# Substitutions in a minibinder designed against RNF181

Target, the E3 ubiquitin-protein ligase RNF181 from Apocrita: MSDYFTEMGWTPLGDGEAPNHLIQMARFLRDFGMWDLIGQDTELPPPASKNAVANLPEIKIESGEVKQCPVCLKEFETDSKAKSMPCNHVFHQECIVPWLEKTNSCPLCRYELPTDDEDYEMYRKEKKRAIEREKDLESLHNSMFT

Starting binder, a 91-residue minibinder: SEVEFMRVPERLMKKVLKRFWRTLNGLYSKEYLEENPIYVFLRKDGIVIVEMDGEEFIFDAREVPEKVKKLVRHLNQNADILGVRIIKLNQ

Predicted structure:
């Protein structure tokens, strides 16, 4: 008896890709149009601040460059404008803005934009202070031996 | 019964996204995922059953083939962080 999936030319047991799992989550949400489900007990970090999203730089995709948006996997059109994250990853506006409106990180590398969530920003600031405290202790130690 | 467009239930999607995120952030261990797998059963007649957390979600890939195909593809591509096991059922 033939298998429905085989007859329809469908192979549901696909080959494994080398996964960047956060970008796969963004693709999942995009494929089903379900951005509004983020934030409902999903425990994601808070959205990027409205100002940070609005001020993302645009870059122009030049003729002869073959690049694709990591979220939708469609190529950028020649001479089109794309949004650039400070980590230098590039996306379509319609792919990255809905994501950043739900959570503040680049889906490729987790680079974080600022948020409007004061508690979360305090957490980020405290991490920076801990790093600076470690550097200051190292600096003091070194100066005592010179 | 009559025509409804078939769609992935929001409850299933919310559970999958939550597990996705929690695993990515180290809140679910590999052992937890191995003990609590998401099963995807593929029947030869085109019925797909997703079992997660003691709940079953049933899809007829013959009615909404592209959405069911996308769902299974996403689950399989992320099987390591979601704890997915895909099983072909013989009839």
């Amino acid at each position: 008896m033939s298998d429905y999936f085989t007859e329809m030319g469908w192979t549901p047991l696909g080959d494994g890709e080398a996964p960047n799992h956060l970008i796969q989550m963004a693709r999942f949400l995009r494929d089903f149009g379900m951005w509004d489900l983020i934030g409902q007990d999903t425990e994601l970090p808070p959205p990027a601040s409205k100002n940070a999203v609005a001020n993302l730089p645009e870059i122009k995709i030049e003729s002869g460059e073959v690049k694709q948006c990591p979220v939708c996997l469609k190529e950028f059109e020649t001479d089109s404008k794309a949004k650039s994250m400070p980590c230098n990853h590039v996306f379509h506006q319609e792919c990255i803005v809905p994501w950043l409106e739900k959570t503040n990180s680049c889906p490729l590398c987790r680079y974080e934009l600022p948020t409007d969530d004061e508690d979360y920003e305090m957490y980020r600031k405290e991490k920076k202070r801990a790093i600076e405290r470690e550097k200051d202790l190292e600096s003091l130690h070194n100066s005592m031996f010179t | 019964s009559e025509v409804e467009f078939m769609r992935v239930p929001e409850r299933l999607m919310k559970k999958v996204l939550k597990r996705f995120w929690r695993t990515l952030n180290g809140l679910y261990s590999k052992e937890y995922l191995e003990e609590n797998p998401i099963y995807v059963f593929l029947r030869k007649d085109g019925i797909v059953i997703v079992e997660m957390d003691g709940e079953e979600f049933i899809f007829d890939a013959r009615e909404v083939p592209e959405k069911v195909k996308k769902l299974v593809r996403h689950l399989n591509q992320n099987a390591d962080i979601l704890g997915v096991r895909i099983i072909k059922l013989n009839q």

The site centered on a largely hydrophobic helical surface of the target, including H21, M25, F28, F32 and L37, and extended into the loop around E43. The starting binder met it with helices 1 and 3, while its strands and loops also reached the target's N-terminal segment. All structures and binding outcomes described here were predicted computationally, not measured. Each candidate was made from, and compared with, the incumbent, the best design up to that point.

## 1. Q91V

Predicted binding was unchanged by Q91V. Neither glutamine nor valine at the binder's C-terminus made lasting contact with the target. Peripheral contacts with target Y4, F5 and L13 disappeared at no evident cost, and the starting design remained the incumbent.

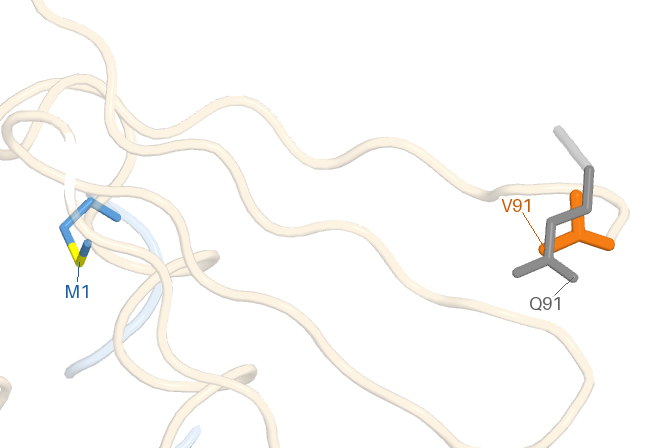
Q91V near target M1, with the old side chain in gray, the new one in orange and target residues in blue. Only one of the repeated predictions is pictured each time, with dashes for its possible hydrogen bonds; a bond that most other predictions lack is treated as absent in the text.

## 2. L24I/H74F

L24I/H74F was predicted to bind better and became the incumbent. In helix 3, binder H74 had rested against target R27 and F28 and hydrogen-bonded to D31. Phenylalanine gave up that bond and lay against target Q24, M25 and F28, while binder K70 formed a salt bridge with target D31. In helix 1, binder I24 only grazed the target, where leucine had pressed against H21 and L22. A nonpolar ring beside methionine and phenylalanine was a plausible source of the gain, but neither substitution was tested alone.

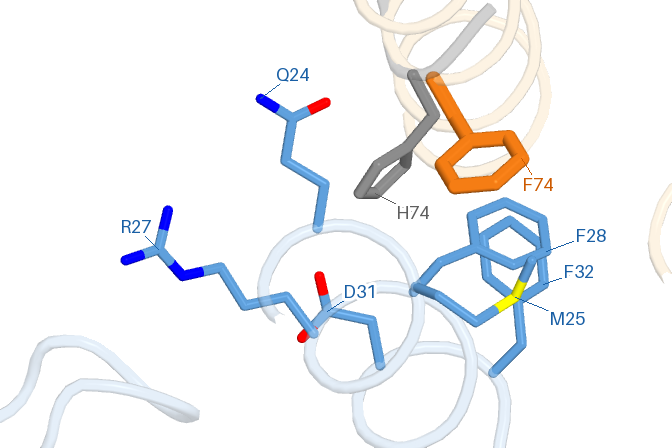
H74F with target Q24, M25, R27, F28, D31 and F32.

## 3. L71A

L71A was predicted to destabilize the complex and was discarded. Binder L71, in helix 3, had leaned on target F28. With alanine, the binder settled differently, position 71 met target F32, and binder F74 lost target M25. A methyl group was probably too small to support the original arrangement around the F28 ring.

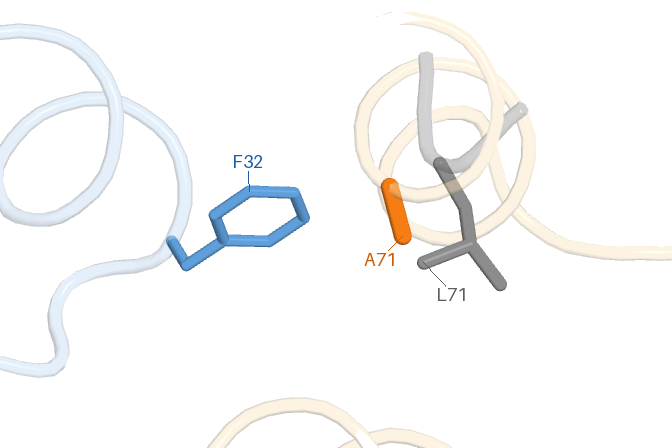
L71A beside target F32, with the previous binder superimposed on the new pose.

## 4. W21Y/L42F

Predicted binding was reduced for W21Y/L42F, which was not kept. In helix 1, binder W21 had contacted target L22, T42 and L44; tyrosine exchanged T42 for M25. In strand 1, binder F42 added target M8 to the leucine's contact with F5. Elsewhere, binder L71 lost target F28, and binder Q77 and N78 lost interactions with target Q24. This loosening of helix 3 may have mattered, though it could not be assigned to either substitution.

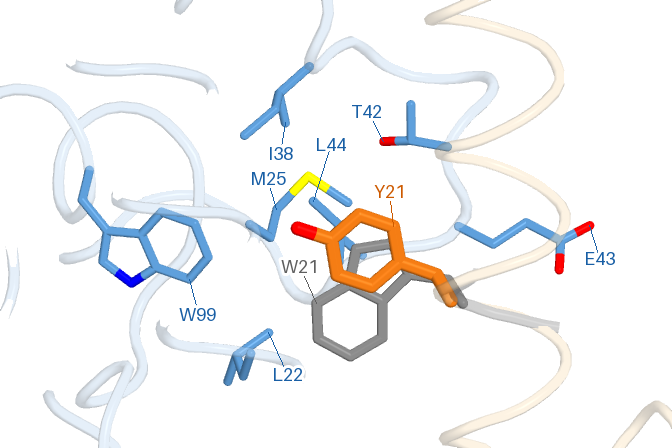
W21Y among target L22, M25, T42, L44 and neighboring residues.

## 5. L71R

The L71R candidate was expected to be a much weaker binder and was dropped. No reliable binding arrangement emerged once arginine replaced the leucine against target F28. A long, charged side chain was presumably hard to accommodate on this hydrophobic patch. Together with L71A, this suggested a need for both bulk and nonpolar character.

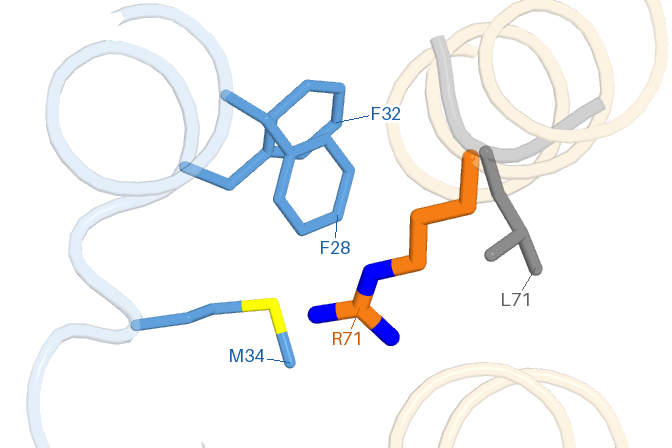
L71R with target F28, F32 and M34.

## 6. R43T/I81L

R43T/I81L was predicted to bind worse, so the incumbent stood. Binder position 43, in strand 1, only brushed target F5 with either side chain, and position 81, in helix 3, stayed against target H21. Binder Q77 lost target Q24, while binder K88 gained a salt bridge with target D3. These small changes did not clearly explain the decline.

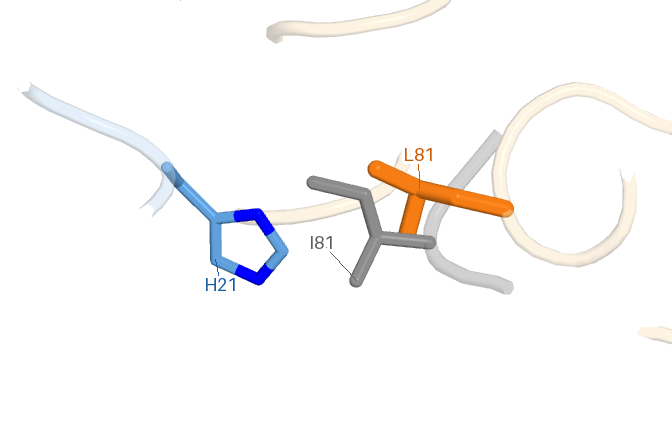
I81L beside target H21.

## 7. L17Q/W21D

With L17Q/W21D, predicted binding was sharply reduced, and the pair was rejected. Binder L17 had covered target M25 and L37, and binder W21, one helical turn away, had covered target L22, T42 and L44. The candidate could not be placed on the target with confidence. Replacing both hydrophobic residues with an amide and a carboxylate probably removed much of the nonpolar surface anchoring helix 1.

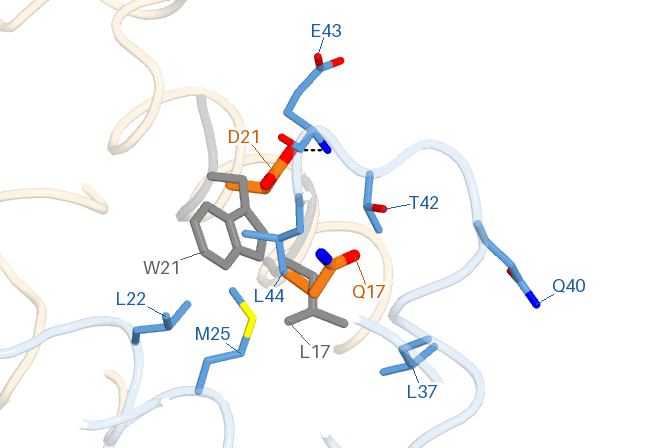
L17Q/W21D with target L22, M25, L37, T42, L44 and their neighbors.

## 8. N25S/N78G

N25S/N78G was predicted to strongly destabilize the complex and was not retained. Its placement on the target was uncertain. Binder N25, in helix 1, had only skimmed target E43, whereas binder N78 had hydrogen-bonded to target H21 and Q24. Glycine cannot make those side-chain bonds and could also have weakened helix 3, making N78G the likelier cause, although it was not isolated.

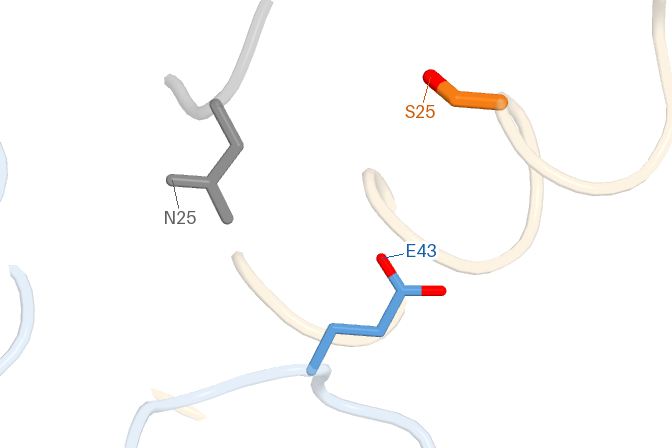
N25S near target E43, with the candidate superimposed on the earlier design's pose.

## 9. L17E/F74Y

L17E/F74Y was expected to be a weaker binder and was set aside. Binder E17 kept target M25 but exchanged L37 for I38. Binder Y74 kept the phenylalanine's partners, target Q24, M25 and F28, although binder N78 lost its hydrogen bond to target Q24. Both substitutions brought polar groups toward hydrophobic surface, and the cost of stripping water from the glutamate or the hydroxyl could have explained the result.

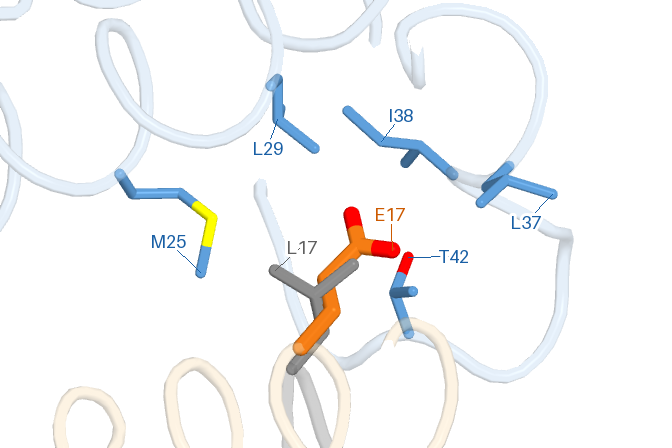
L17E with target M25, L29, L37, I38 and T42.

## 10. P9L

P9L improved predicted binding and was carried forward. Near the start of helix 1, binder P9 had made only slight contact with target M34. Leucine reached target F28, F32 and M34, probably filling out a hydrophobic cluster that the compact proline left underused. Binder M6 also gained target F32, and binder N25 hydrogen-bonded to the backbone of target E43.

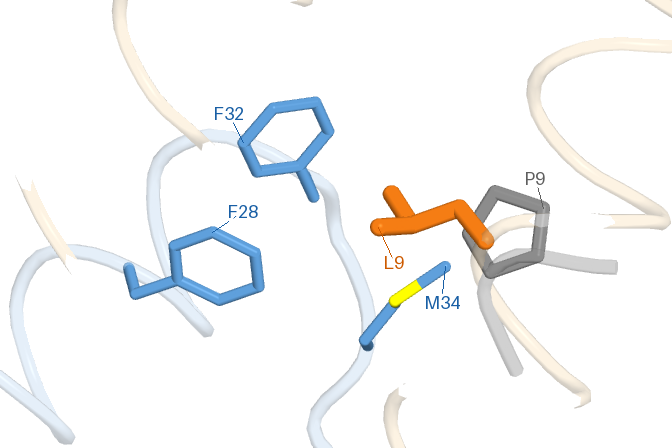
P9L with target F28, F32 and M34.

## 11. F5W

F5W left predicted binding essentially unchanged and was not adopted. Both aromatic side chains at this helix 1 position lay against target F32. Binder M6 gained target M34, but binder L9 lost target F28, so the larger ring seemed to redistribute contacts without net benefit.

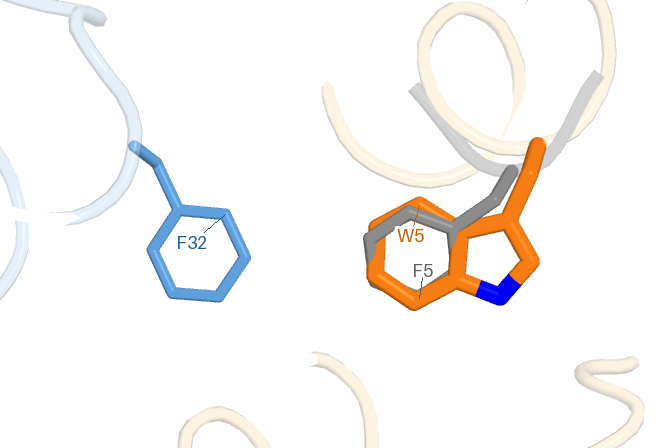
F5W beside target F32, with the previous binder superimposed on the new pose.

## 12. L27A

L27A was predicted to bind about as well as the incumbent, which was retained. Binder L27, in the loop after helix 1, had been marginally in touch with target E43, and alanine fell short of it. That glancing contact with an acidic residue apparently contributed little.

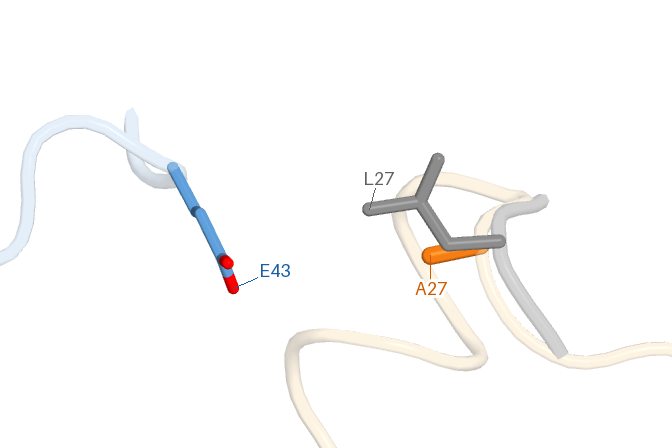
L27A near target E43.

## 13. K44Y

Predicted binding was similar after K44Y, and the incumbent stayed. The lysine in this binder loop had no persistent partner on the target, and tyrosine merely brushed target D3 and Y4. The ring probably buried too little surface to matter.

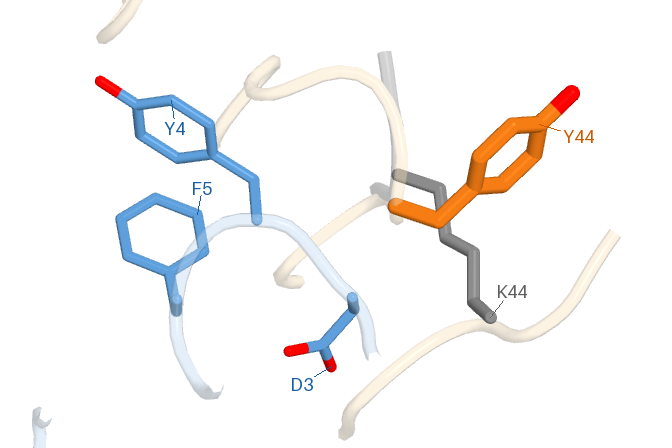
K44Y with target D3, Y4 and F5.

## 14. K69W/L71F

K69W/L71F was predicted neither to stabilize nor to destabilize the complex, and was not kept. In helix 3, binder W69 reached target M8 and W10, which lysine had not engaged. Binder F71 preserved the contact with target F28, consistent with a preference for large nonpolar residues there. Other contacts formed near the target's N-terminus, but binder L9 lost target F28 and the salt bridge from binder K70 to target D31 broke. Gains and losses may have offset each other.

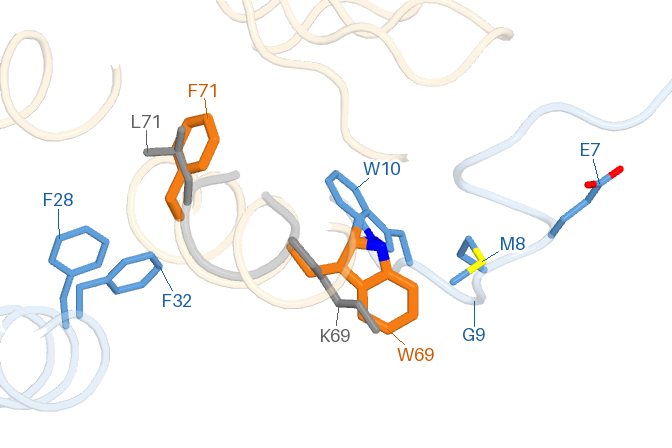
K69W/L71F with target M8, W10, F28, F32 and nearby residues.

## 15. K18Y/V72F

K18Y/V72F was predicted to bind far worse and was discarded. In helix 1, tyrosine lost the faint contact of binder K18 with target D41. In helix 3, binder F72 reached target W10, which valine had not steadily engaged. The binder changed position: its F5 and M6 lost target F32 and its L9 lost target F28. New contacts through binder M13 and L17 apparently did not compensate, and which substitution drove the movement was unresolved.

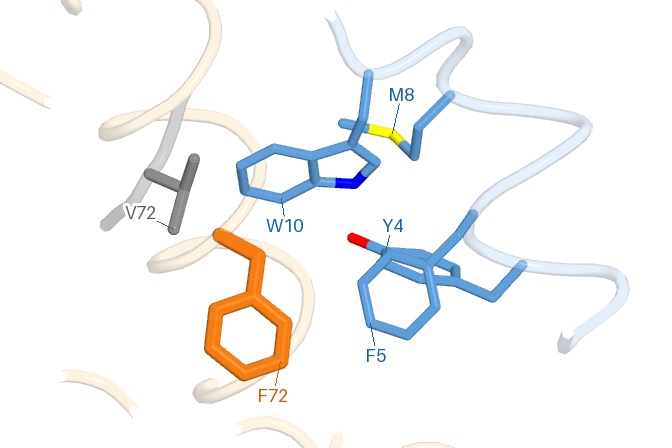
V72F with target Y4, F5, M8 and W10.

## 16. I86A

I86A made no appreciable difference to predicted binding and was not carried forward. Neither side chain at this strand 4 position of the binder held a contact with the target, so truncation removed nothing from the interface.

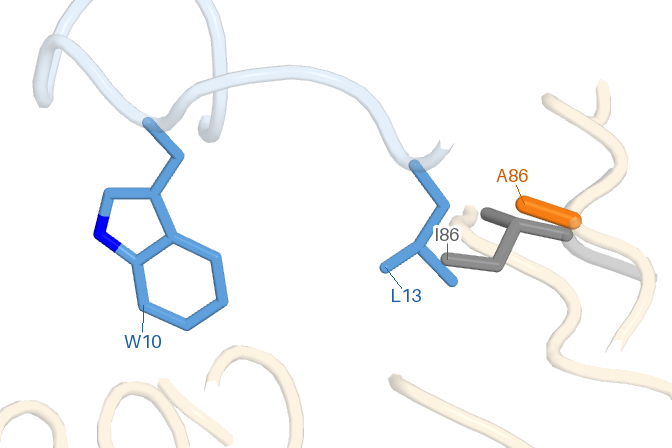
I86A near target W10 and L13.

## 17. K70N

The K70N candidate was expected to be a comparable binder, leaving the incumbent in place. In helix 3, asparagine kept the lysine's contact with target F32 but lost its salt bridge with D31. That charge pair appeared dispensable, although contacts gained with target D3, Y4 and F5 could have masked a cost.

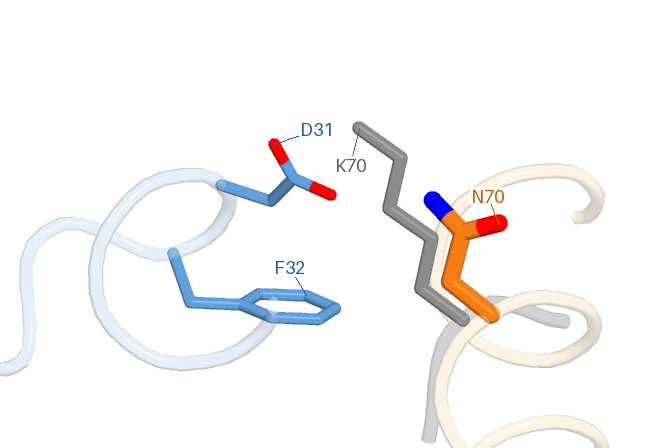
K70N with target D31 and F32.

## 18. A61E

Predicted binding held steady with A61E, which was not adopted. Glutamate in this binder loop hydrogen-bonded to target Y4, where alanine had lacked a regular partner. A peripheral hydrogen bond competes with water, which may explain the absence of a gain.

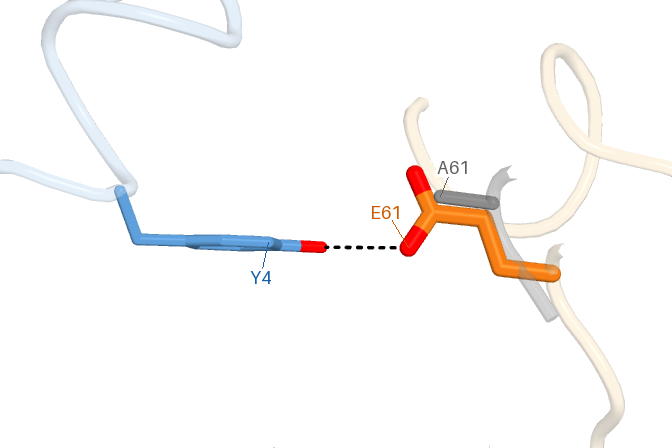
A61E beside target Y4.

## 19. W21F

W21F was predicted to stabilize the complex and became the incumbent. Binder W21 had contacted target L22, M25, T42, L44 and W99. Phenylalanine kept M25, T42 and L44, and binder L27 settled against target E43. The shorter reach did not itself explain the gain, but a smaller, entirely nonpolar ring may have fitted better. Tyrosine and aspartate, both more polar, had appeared in candidates predicted to bind worse, though each came with a second substitution.

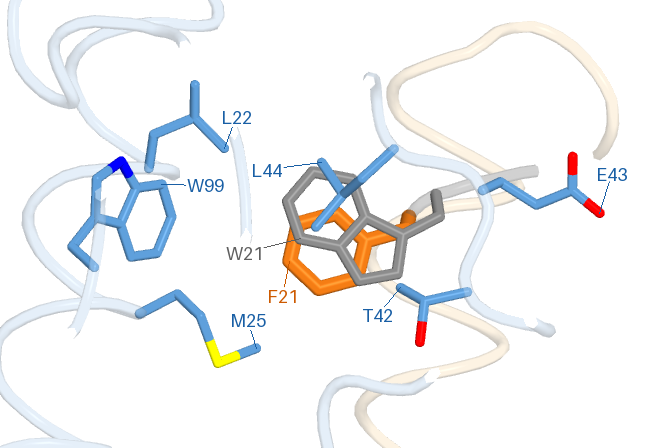
W21F with target L22, M25, T42, E43, L44 and W99.

## The best design and what the target favored

The best design carried P9L/W21F/L24I/H74F. It was predicted to bind far better than the starting design, with a confidently modelled interface.

Final sequence: SEVEFMRVLERLMKKVLKRFFRTINGLYSKEYLEENPIYVFLRKDGIVIVEMDGEEFIFDAREVPEKVKKLVRFLNQNADILGVRIIKLNQ

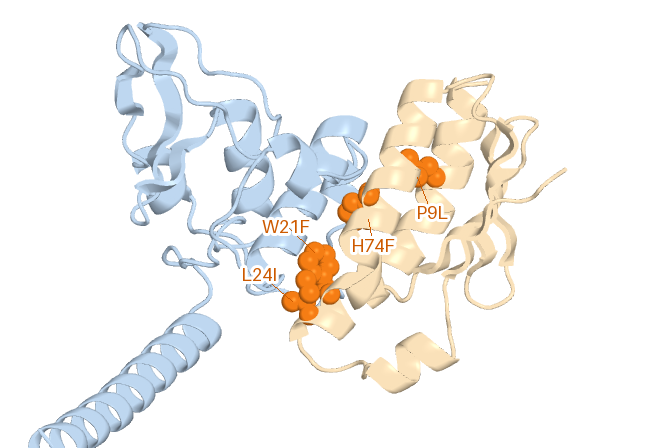
The final complex, with the target in pale blue, the binder in pale orange and side chains differing from the start as orange spheres.

The predictions favored a continuous hydrophobic face across binder helices 1 and 3. Around target F28, F32 and M34, this meant leucine at binder position 9 and a large nonpolar residue at 71, supported by F5, M6 and M13. Around target M25, it meant leucine at binder position 17 and phenylalanine at 21 and 74, with the evidence for 17 and 74 coming from paired substitutions. At the polar edge, the favored design kept the hydrogen bonds from binder N78 to target H21 and Q24.

The predictions argued against alanine or arginine at binder position 71 and, less directly, against polar residues at 17 and 21 or glycine at 78. Extra contacts with the target's N-terminal segment brought no net predicted benefit, and the candidate that reached target W10 while pulling the start of helix 1 off F32 was predicted to bind far worse.